# Nanobody variants against a DUF732 domain-containing protein

The target is a DUF732 domain-containing protein from Mycobacteriaceae.

Target sequence, possibly a single domain: MNWILRTAALAGVASMALLCGPPAHADDASYIAALDANGVFRSGPPNARLSAGHRFCNQLRSGATVDQVVDAYARRPSFGGPSMVDDLTVNLRPVIDIAQHELCPDTLT

Starting nanobody, numbered sequentially along the chain: QLQLVESGGGLVQAGGSMRLSCAASRNYDIAPMGWHRQAPGKQRELVAKIGRRSTYYADSVKGRFTISRDNTKNTVYLQMNSLKVEDTAVYYCAADVIFEEDDYWGQGTQVTVSS

Modelled complex:
């Protein structure tokens, strides 16, 4: 009885809402654990580090190369002056590699 | 969550020296940090920036100011030598945290150079 009513409600809309729900995955935990093992990347709270990882994955899934992701991040707005791209590219590539392996292995070639 | 606390400001005579410190509540050896200043009636301007392997200085301070970093203390320093009256401003510490979208700013420290 309750199943029939819920099935009728799901037939149009509720299934799409479930696909759009917030992610809470074991992959997130393994990504944070891998970053923690690399002592250099403990800056910021875990949710900010996780959000950055997913943003990198989204760019890669949209067709960006790793070099393009690094370059775009290095050119993002900051407190002014010339970009310090060389410093950022050395530090950022291990983070992107960890994100690809733990969050978006579909982006590995 | 990142807190930046400036110290070392005050009154100094022209030609003198002063060192500003910016203590960060967390380790940011992979993020650029730097100093801006704002003189009365003027816009905030970048003074100096330090990354892992590079530094930048505004033309107005090159040769007189030195930025340095002690990662064991999470602290960035601005050594200001040969100070001029034109260097009078509120000096702000800033940080570009690699995993966060917004820049972080301290509350500022006043530097006053008297003639």
């Amino acid at each position: 009885m309750n199943w029939i009513l819920r099935t009728a409600a799901l037939a149009g809309v509720a299934s799409m809402a479930l696909l759009c729900g917030p992610p809470a995955h074991a992959d997130d935990a393994s990504y944070i654990a891998a970053l923690d093992a690399n002592g250099v990347f403990r800056s910021g709270p875990p949710n900010a580090r996780l959000s950055a990882g997913h943003r990198f994955c989204n760019q890669l899934r949209s067709g960006a190369t790793v070099d393009q992701v690094v370059d775009a991040y290095a050119r993002r707005p900051s407190f002014g002056g010339p970009s310090m791209v060389d410093d950022l590219t050395v530090n950022l590539r291990p983070v992107i590699d960890i994100a690809q392996h733990e969050l978006c292995p579909d982006t590995l070639t | 969550q990142l807190q930046l606390v400036e110290s070392g400001g005050g009154l100094v005579q022209a030609g003198g020296s002063m060192r500003l410190s910016c203590a960060a509540s967390r380790n940011y050896d992979i993020a650029p940090m730097g100093w801006h200043r704002q003189a009365p009636g003027k816009q905030r301007e970048l003074v100096a920036k330090i990354g892992r392997r590079s530094t930048y200085y505004a033309d107005s301070v090159k040769g007189r100011f030195t930025i340095s970093r002690d990662n064991t203390k999470n602290t960035v320093y601005l050594q200001m030598n040969s100070l001029k009256v034109e260097d009078t401003a509120v000096y702000y510490c800033a940080a570009d945290v690699i995993f966060e979208e917004d820049d972080y700013w301290g509350q500022g420290t006043q530097v006053t150079v008297s003639s």

All structures and binding outcomes here are computed predictions, and none comes from measurement.

## Ala94Trp and Phe99Tyr

What do two larger CDR3 side chains do? Ala94Trp with Phe99Tyr is predicted to be damaging. One adds a bulky ring and the other a hydroxyl, but neither the start nor this variant docks reliably, so contacts cannot explain the result. Both mutations are dropped.

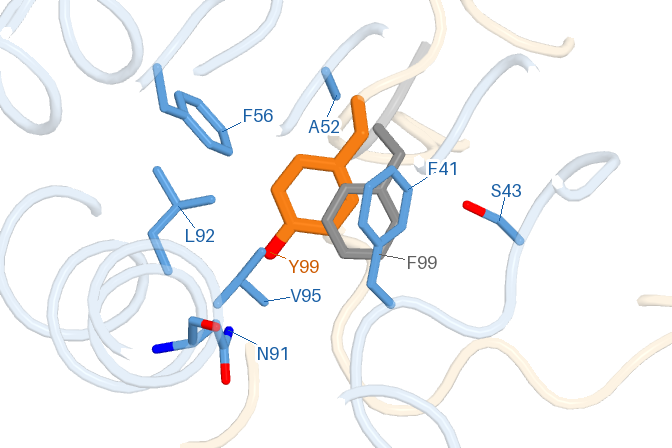
Phe99Tyr (old side chain gray, new orange) with target residues in blue, including Phe41, Phe56 and Leu92. In every panel, a dashed line is a polar contact in that particular model; the text goes by what most predictions agree on, which may be fewer bonds.

## Arg53Ile and Phe99Tyr

What if the tyrosine accompanies a CDR2 mutation? Arg53Ile with Phe99Tyr is predicted to be advantageous, and a credible pose appears. Ile53 lies against target Asp86, Asp87 and Val90, while Tyr99 occupies a hydrophobic patch formed by target Phe41, Ala52, Phe56, Leu92 and Val95. Neither mutation earns sole credit, and both enter the best design so far.

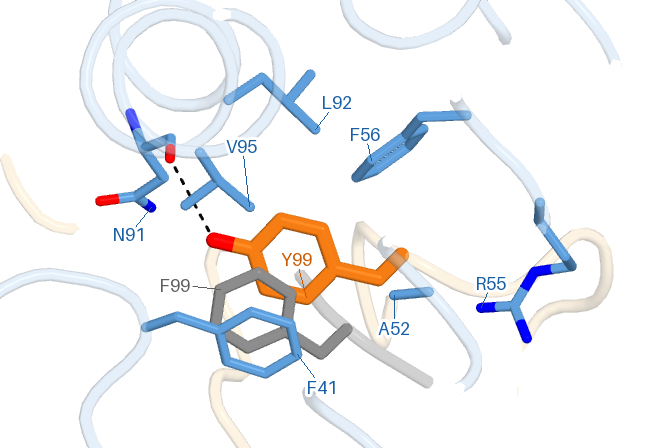
Phe99Tyr with target Phe41, Ala52, Phe56, Leu92 and Val95.

## Tyr56Ile and Asp103Ile

How do isoleucines fare in CDR2 and CDR3? Tyr56Ile with Asp103Ile is predicted to be tolerated, leaving the design about level. Ile56 keeps target Pro82 and adds Met84. Ile103 touches target Ser78 and Phe79 but lacks the aspartate's hydrogen bond to the Phe79 backbone. Added packing may offset losses here and elsewhere. Neither mutation is kept.

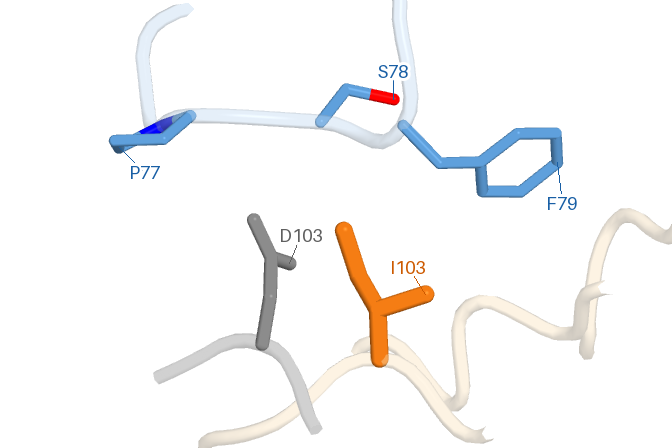
Asp103Ile beside target Pro77, Ser78 and Phe79.

## Asn27Gln and Gly51Gln

What about glutamines in CDR1 and CDR2? Asn27Gln with Gly51Gln is predicted to be severely damaging, and no reliable pose remains. Asn27 only grazes target Ser43, as Gly51 does Met84 and Asp87. The glycine may leave needed room or allow a particular backbone shape, though its effect is not isolated.

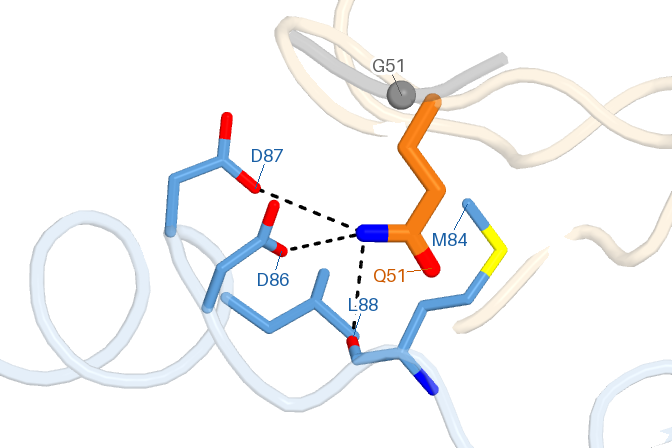
Gly51Gln near target Met84, Asp86, Asp87 and Leu88.

## Asp29Ser and Ser54His

What follows from exchanging two polar residues? Asp29Ser with Ser54His is predicted to be damaging, and the binder's placement becomes uncertain. Asp29 in CDR1 has little contact to lose, but Ser54 in CDR2 hydrogen-bonds to target Asp87 through both backbone and side chain. Histidine may be too large to reproduce that arrangement.

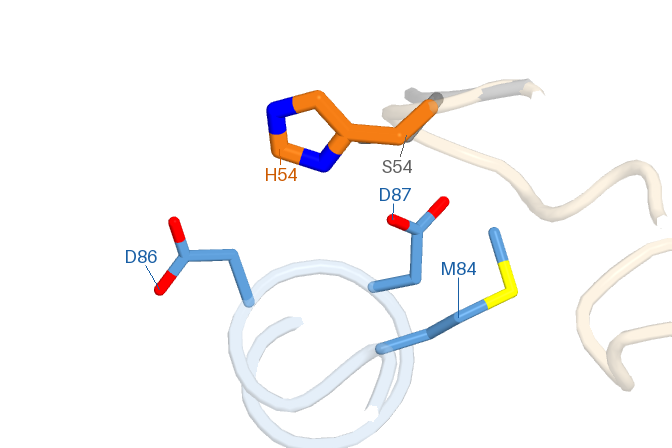
Ser54His, with the variant laid onto the earlier design's pose, near target Met84, Asp86 and Asp87.

## Pro32Ile and Ile53Asn

Suppose CDR1 gains an isoleucine and CDR2 loses one? Pro32Ile with Ile53Asn is predicted to be strongly advantageous. Pro32 reaches only target Met84 and Leu88, whereas Ile32 also meets Ser78, Phe79 and Asp87, apparently filling this loop better. Asn53 trades packing for a hydrogen bond to the target's Asp86 backbone, plausibly suiting the polar surroundings. Both mutations carry forward and share the credit.

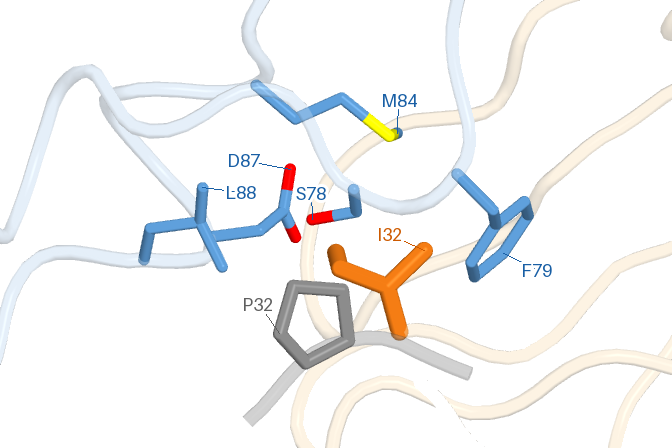
Pro32Ile among target Ser78, Phe79, Met84, Asp87 and Leu88.

## Asp29Glu and Tyr99Glu

How does the interface respond to two glutamates? Against the best design so far, Asp29Glu with Tyr99Glu is predicted to be damaging. Glu29 loses the aspartate's hydrogen bonds to target Ser43. Glu99 touches target Phe41, Ala48 and Arg49 but gives up Ala52 and Leu92, and its charge probably suits this largely nonpolar patch poorly.

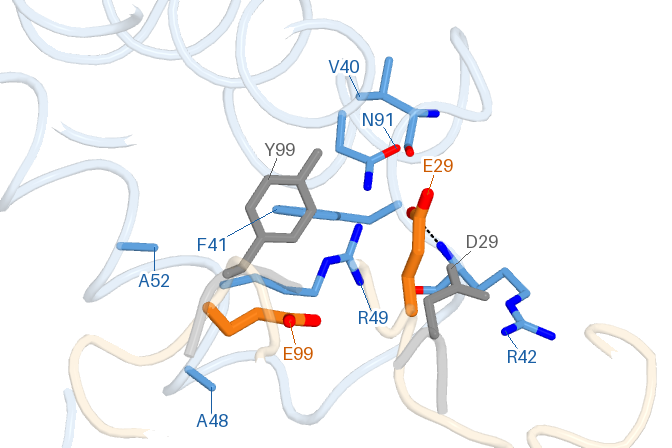
Tyr99Glu and Asp29Glu with target Val40, Phe41, Arg42, Ala48 and Arg49.

## Tyr28Leu and Ile98Leu

What does leucine offer in CDR1 and CDR3? Tyr28Leu with Ile98Leu is predicted to be damaging. The Tyr28 ring rests on target Gly44 and Pro45, while Leu28 merely brushes Ser43, and neighbouring binder Asp29 loses its backbone bond there. New packing of Leu98 against target Tyr73, Leu88 and Asn91 seems not to compensate.

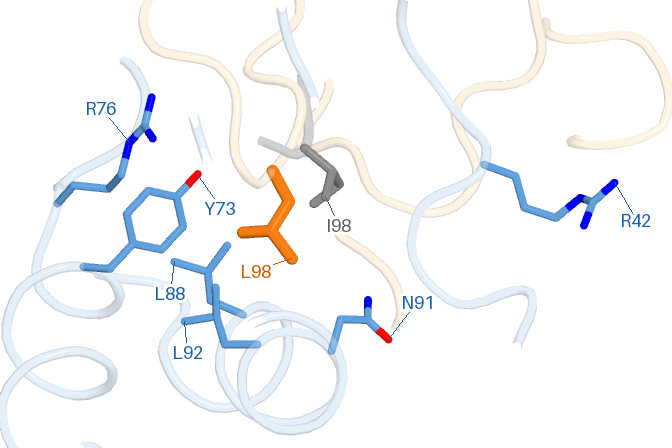
Ile98Leu with target Tyr73, Arg76, Leu88 and Asn91.

## Ile32Val and Gly34Asp

What happens when CDR1 loses a carbon at one position and gains a charge at another? Ile32Val with Gly34Asp is predicted to be highly damaging, leaving no dependable pose. Valine shortens a well-packed side chain, and aspartate replaces a glycine at the edge of target Phe79. Burying a charge beside that ring could be costly, but either mutation may contribute.

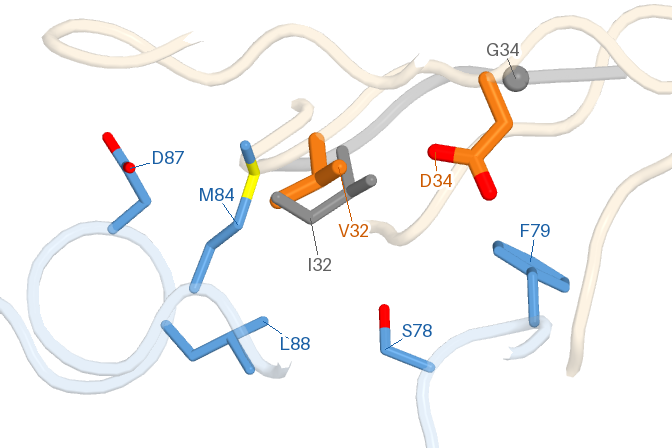
Ile32Val and Gly34Asp with target Ser78, Phe79, Met84 and Leu88.

## Tyr56Ile and Tyr104Trp

What comes of replacing two tyrosines? Tyr56Ile with Tyr104Trp is predicted to be damaging. Binder position 56 shifts from target Pro82 to Met84, Trp104 in CDR3 settles against target Pro45, and binder Asp29 stops packing against Ser43. These modest changes do not clearly explain the outcome, particularly as Tyr56Ile is tolerated in its earlier pairing.

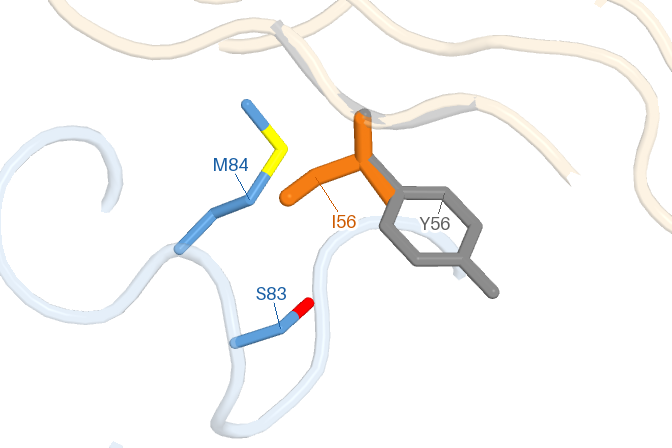
Tyr56Ile, with the old binder laid onto the new pose, beside target Ser83 and Met84.

## Gly34Arg and Asn53Ile

How does arginine at 34 combine with isoleucine at 53? Gly34Arg with Asn53Ile is predicted to be severely damaging. Arg34 hydrogen-bonds to the target's Ser78 backbone, but binder Ile32 loses Ser78, which suggests crowding. Ile53 cannot make asparagine's side-chain bond to target Asp86, and binder Asp29 loses contacts with Ser43.

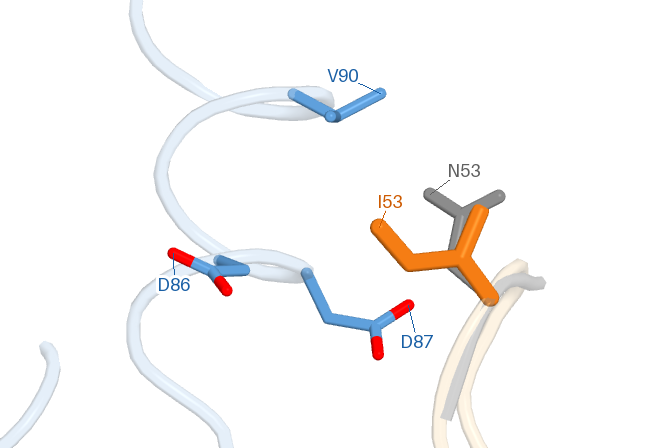
Asn53Ile, with the old binder laid onto the new pose, near target Asp86, Asp87 and Val90.

## Tyr28Phe and Asp29Glu

Do two conservative CDR1 mutations matter? Tyr28Phe with Asp29Glu is predicted to be damaging. Phe28 leaves target Gly44 and Pro45, and Glu29 exchanges the Ser43 hydrogen bonds for contact with target Val40. Binder Ile30 picks up target Val40 and Phe41, so the loop appears to shift despite the similar chemistry.

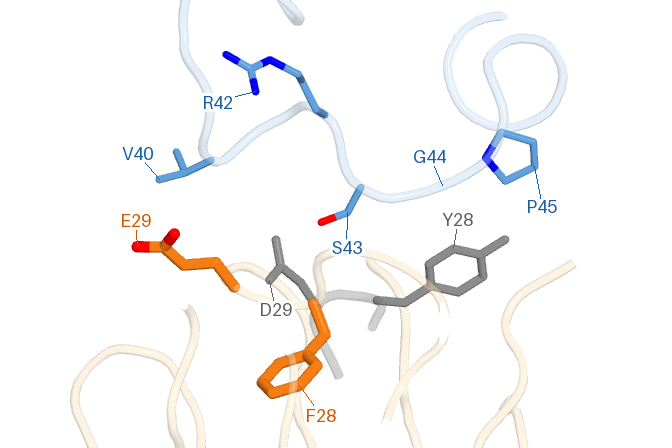
Asp29Glu and Tyr28Phe with target Val40, Ser43, Gly44 and Pro45.

## Ala31Arg and Tyr99Phe

What if CDR1 gains an arginine as position 99 sheds its hydroxyl? Ala31Arg with Tyr99Phe is predicted to be advantageous. Ala31 hardly reaches the target, but Arg31 hydrogen-bonds to the backbone of target Asp87, Leu88 and Val90, whose carbonyls suit its multiple donors. Phe99 loses target Leu92 while adding Phe41, Arg49, Phe56 and Val95. Either mutation could supply the gain, and both join the best design so far.

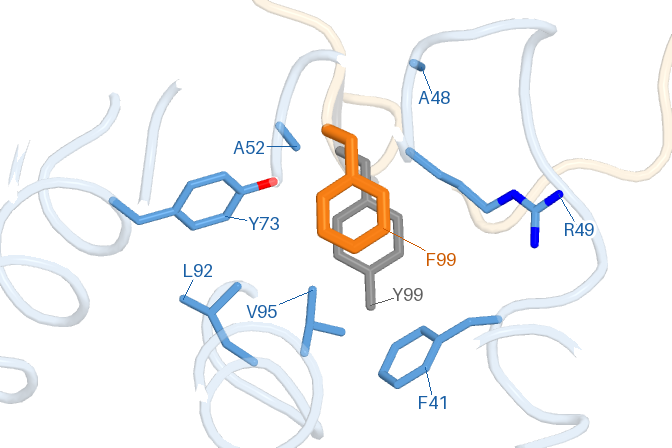
Tyr99Phe among target Phe41, Ala48, Arg49, Ala52 and Val95.

## Ile98Leu and Phe99Ile

How does an aliphatic pair perform in CDR3? Ile98Leu with Phe99Ile is predicted to be strongly damaging. Leu98 sits closer to target Phe41 and Tyr73, but Ile99 loses target Ala48, Ala52, Phe56 and Val95, along with its backbone bond to Tyr73. A short, branched side chain probably cannot span the patch as a ring does.

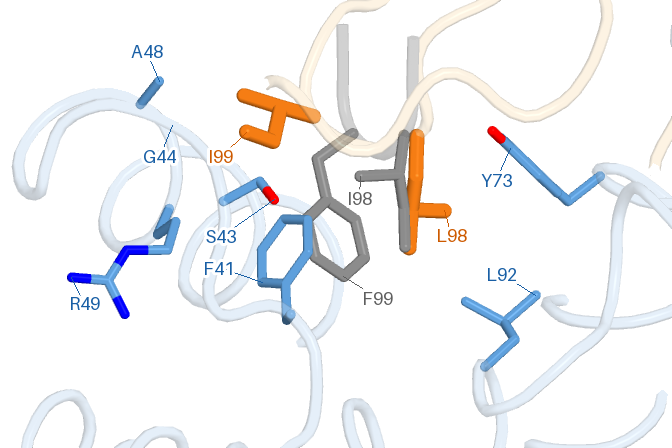
Phe99Ile and Ile98Leu with target Phe41, Ala48, Arg49 and Tyr73.

## Asn53Arg and Phe99Ser

What results from lengthening residue 53 and shortening residue 99? Asn53Arg with Phe99Ser is predicted to be very damaging. Arg53 preserves the backbone bond to target Asp87, but Ser99 retains only target Phe41 and Arg49, and binder Arg31 loses Val90. The vacated hydrophobic patch is the likelier cause.

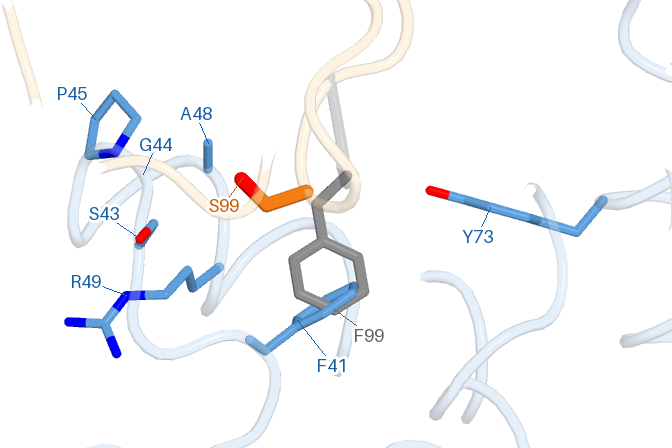
Phe99Ser with target Phe41, Ala48, Arg49 and Tyr73.

## Gly34Asp and Phe99Ile

How do these two mutations behave together? Gly34Asp with Phe99Ile is predicted to be severely damaging. There is no trustworthy pose from which to read new contacts. A charge near target Phe79 and a missing ring near target Phe56 are both plausible liabilities, consistent with each mutation's earlier pairing.

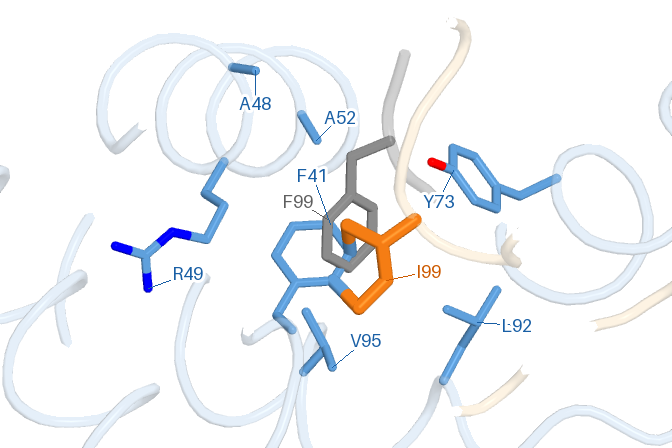
Phe99Ile with target Phe41, Ala48, Ala52 and Val95.

## Arg31Lys and Ala95Val

Is lysine equivalent to arginine when CDR3 also gains a valine? Arg31Lys with Ala95Val is predicted to be damaging. Lys31 replaces bonds to three target residues with one to the Tyr73 backbone, and sits near the like charge of target Arg76. Binder Arg52 and Asn53 also lose their bonds to Asp87. Binder Val95, like the alanine, only skims target Phe79, so suspicion falls mainly on the lysine.

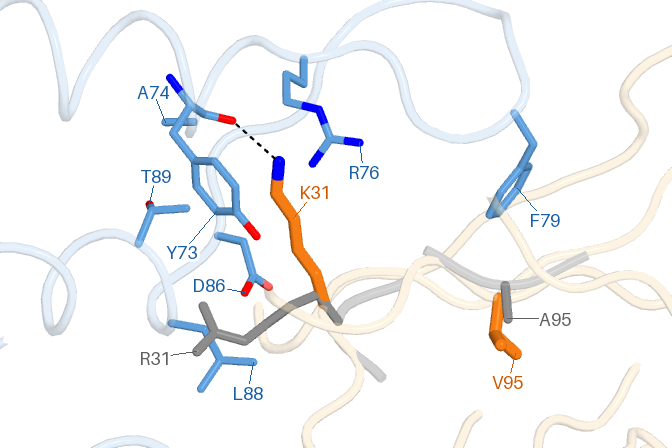
Arg31Lys and Ala95Val with target Tyr73, Arg76, Phe79 and Asp86.

## Ile32Phe and Asn53Arg

What does extra bulk at 32 and 53 bring? Ile32Phe with Asn53Arg is predicted to be tolerated, with no clear change. Phe32 keeps target Ser78, Phe79 and Met84, and Arg53 forms a salt bridge with target Asp87. Meanwhile binder Arg31 exchanges target Val90 for Tyr73 and Ala74. Gains and losses seem to balance, and neither mutation is kept.

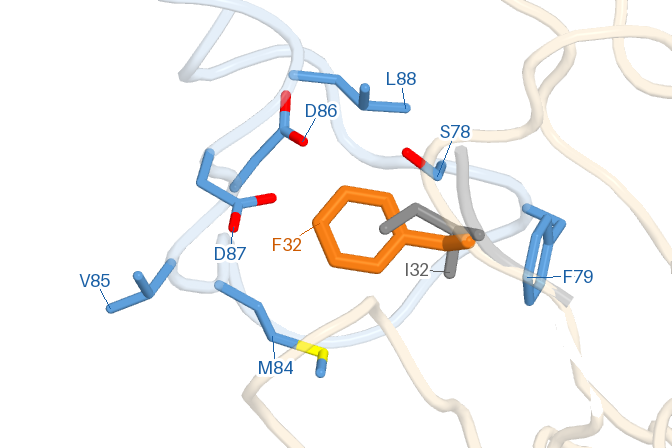
Ile32Phe among target Ser78, Phe79, Met84 and Asp86.

## What this target wants from a binder

The best design overall comes from the Ala31Arg and Tyr99Phe variant: QLQLVESGGGLVQAGGSMRLSCAASRNYDIRIMGWHRQAPGKQRELVAKIGRNSTYYADSVKGRFTISRDNTKNTVYLQMNSLKVEDTAVYYCAADVIFEEDDYWGQGTQVTVSS

It differs from the start by Ala31Arg, Pro32Ile and Arg53Asn, with position 99 back at phenylalanine. Together these mutations are predicted to be strongly advantageous, although confidence in the modelled interface is only moderate.

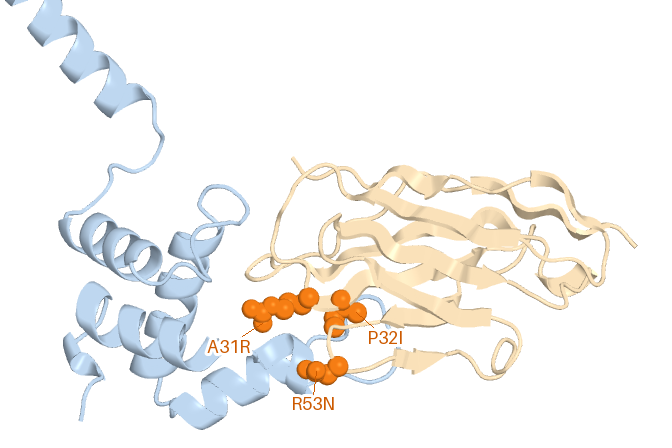
The final complex, with the target pale blue, the binder pale orange and side chains that differ from the start as orange spheres.

Because mutations come in pairs, preferences at single positions are inferences. The predictions favor an aromatic ring at binder position 99, spanning target Phe41, Ala52, Phe56 and Val95. They favor arginine at 31 to bond with the target backbone around Asp87 to Val90, and a substantial hydrophobic residue at 32, with isoleucine retained and phenylalanine tolerated. Position 53 accepts asparagine or, alongside Phe32, arginine.

Around these, the predictions favor keeping binder Tyr28 against target Pro45, Asp29 near Ser43, and Ser54 bonded to Asp87. In the model, binder His36, Leu46, Lys49 and Trp105 surround target Phe79, while binder Asp96 and Glu101 form salt bridges with target Arg76 and Arg55, respectively. No variant tests those six positions.

The predictions disfavor small or charged replacements for the ring at 99, lysine at 31, charged side chains at Gly34 and possibly added bulk at Gly51. Extra contacts elsewhere are not expected to help when they cost the binder its aromatic packing or established hydrogen bonds.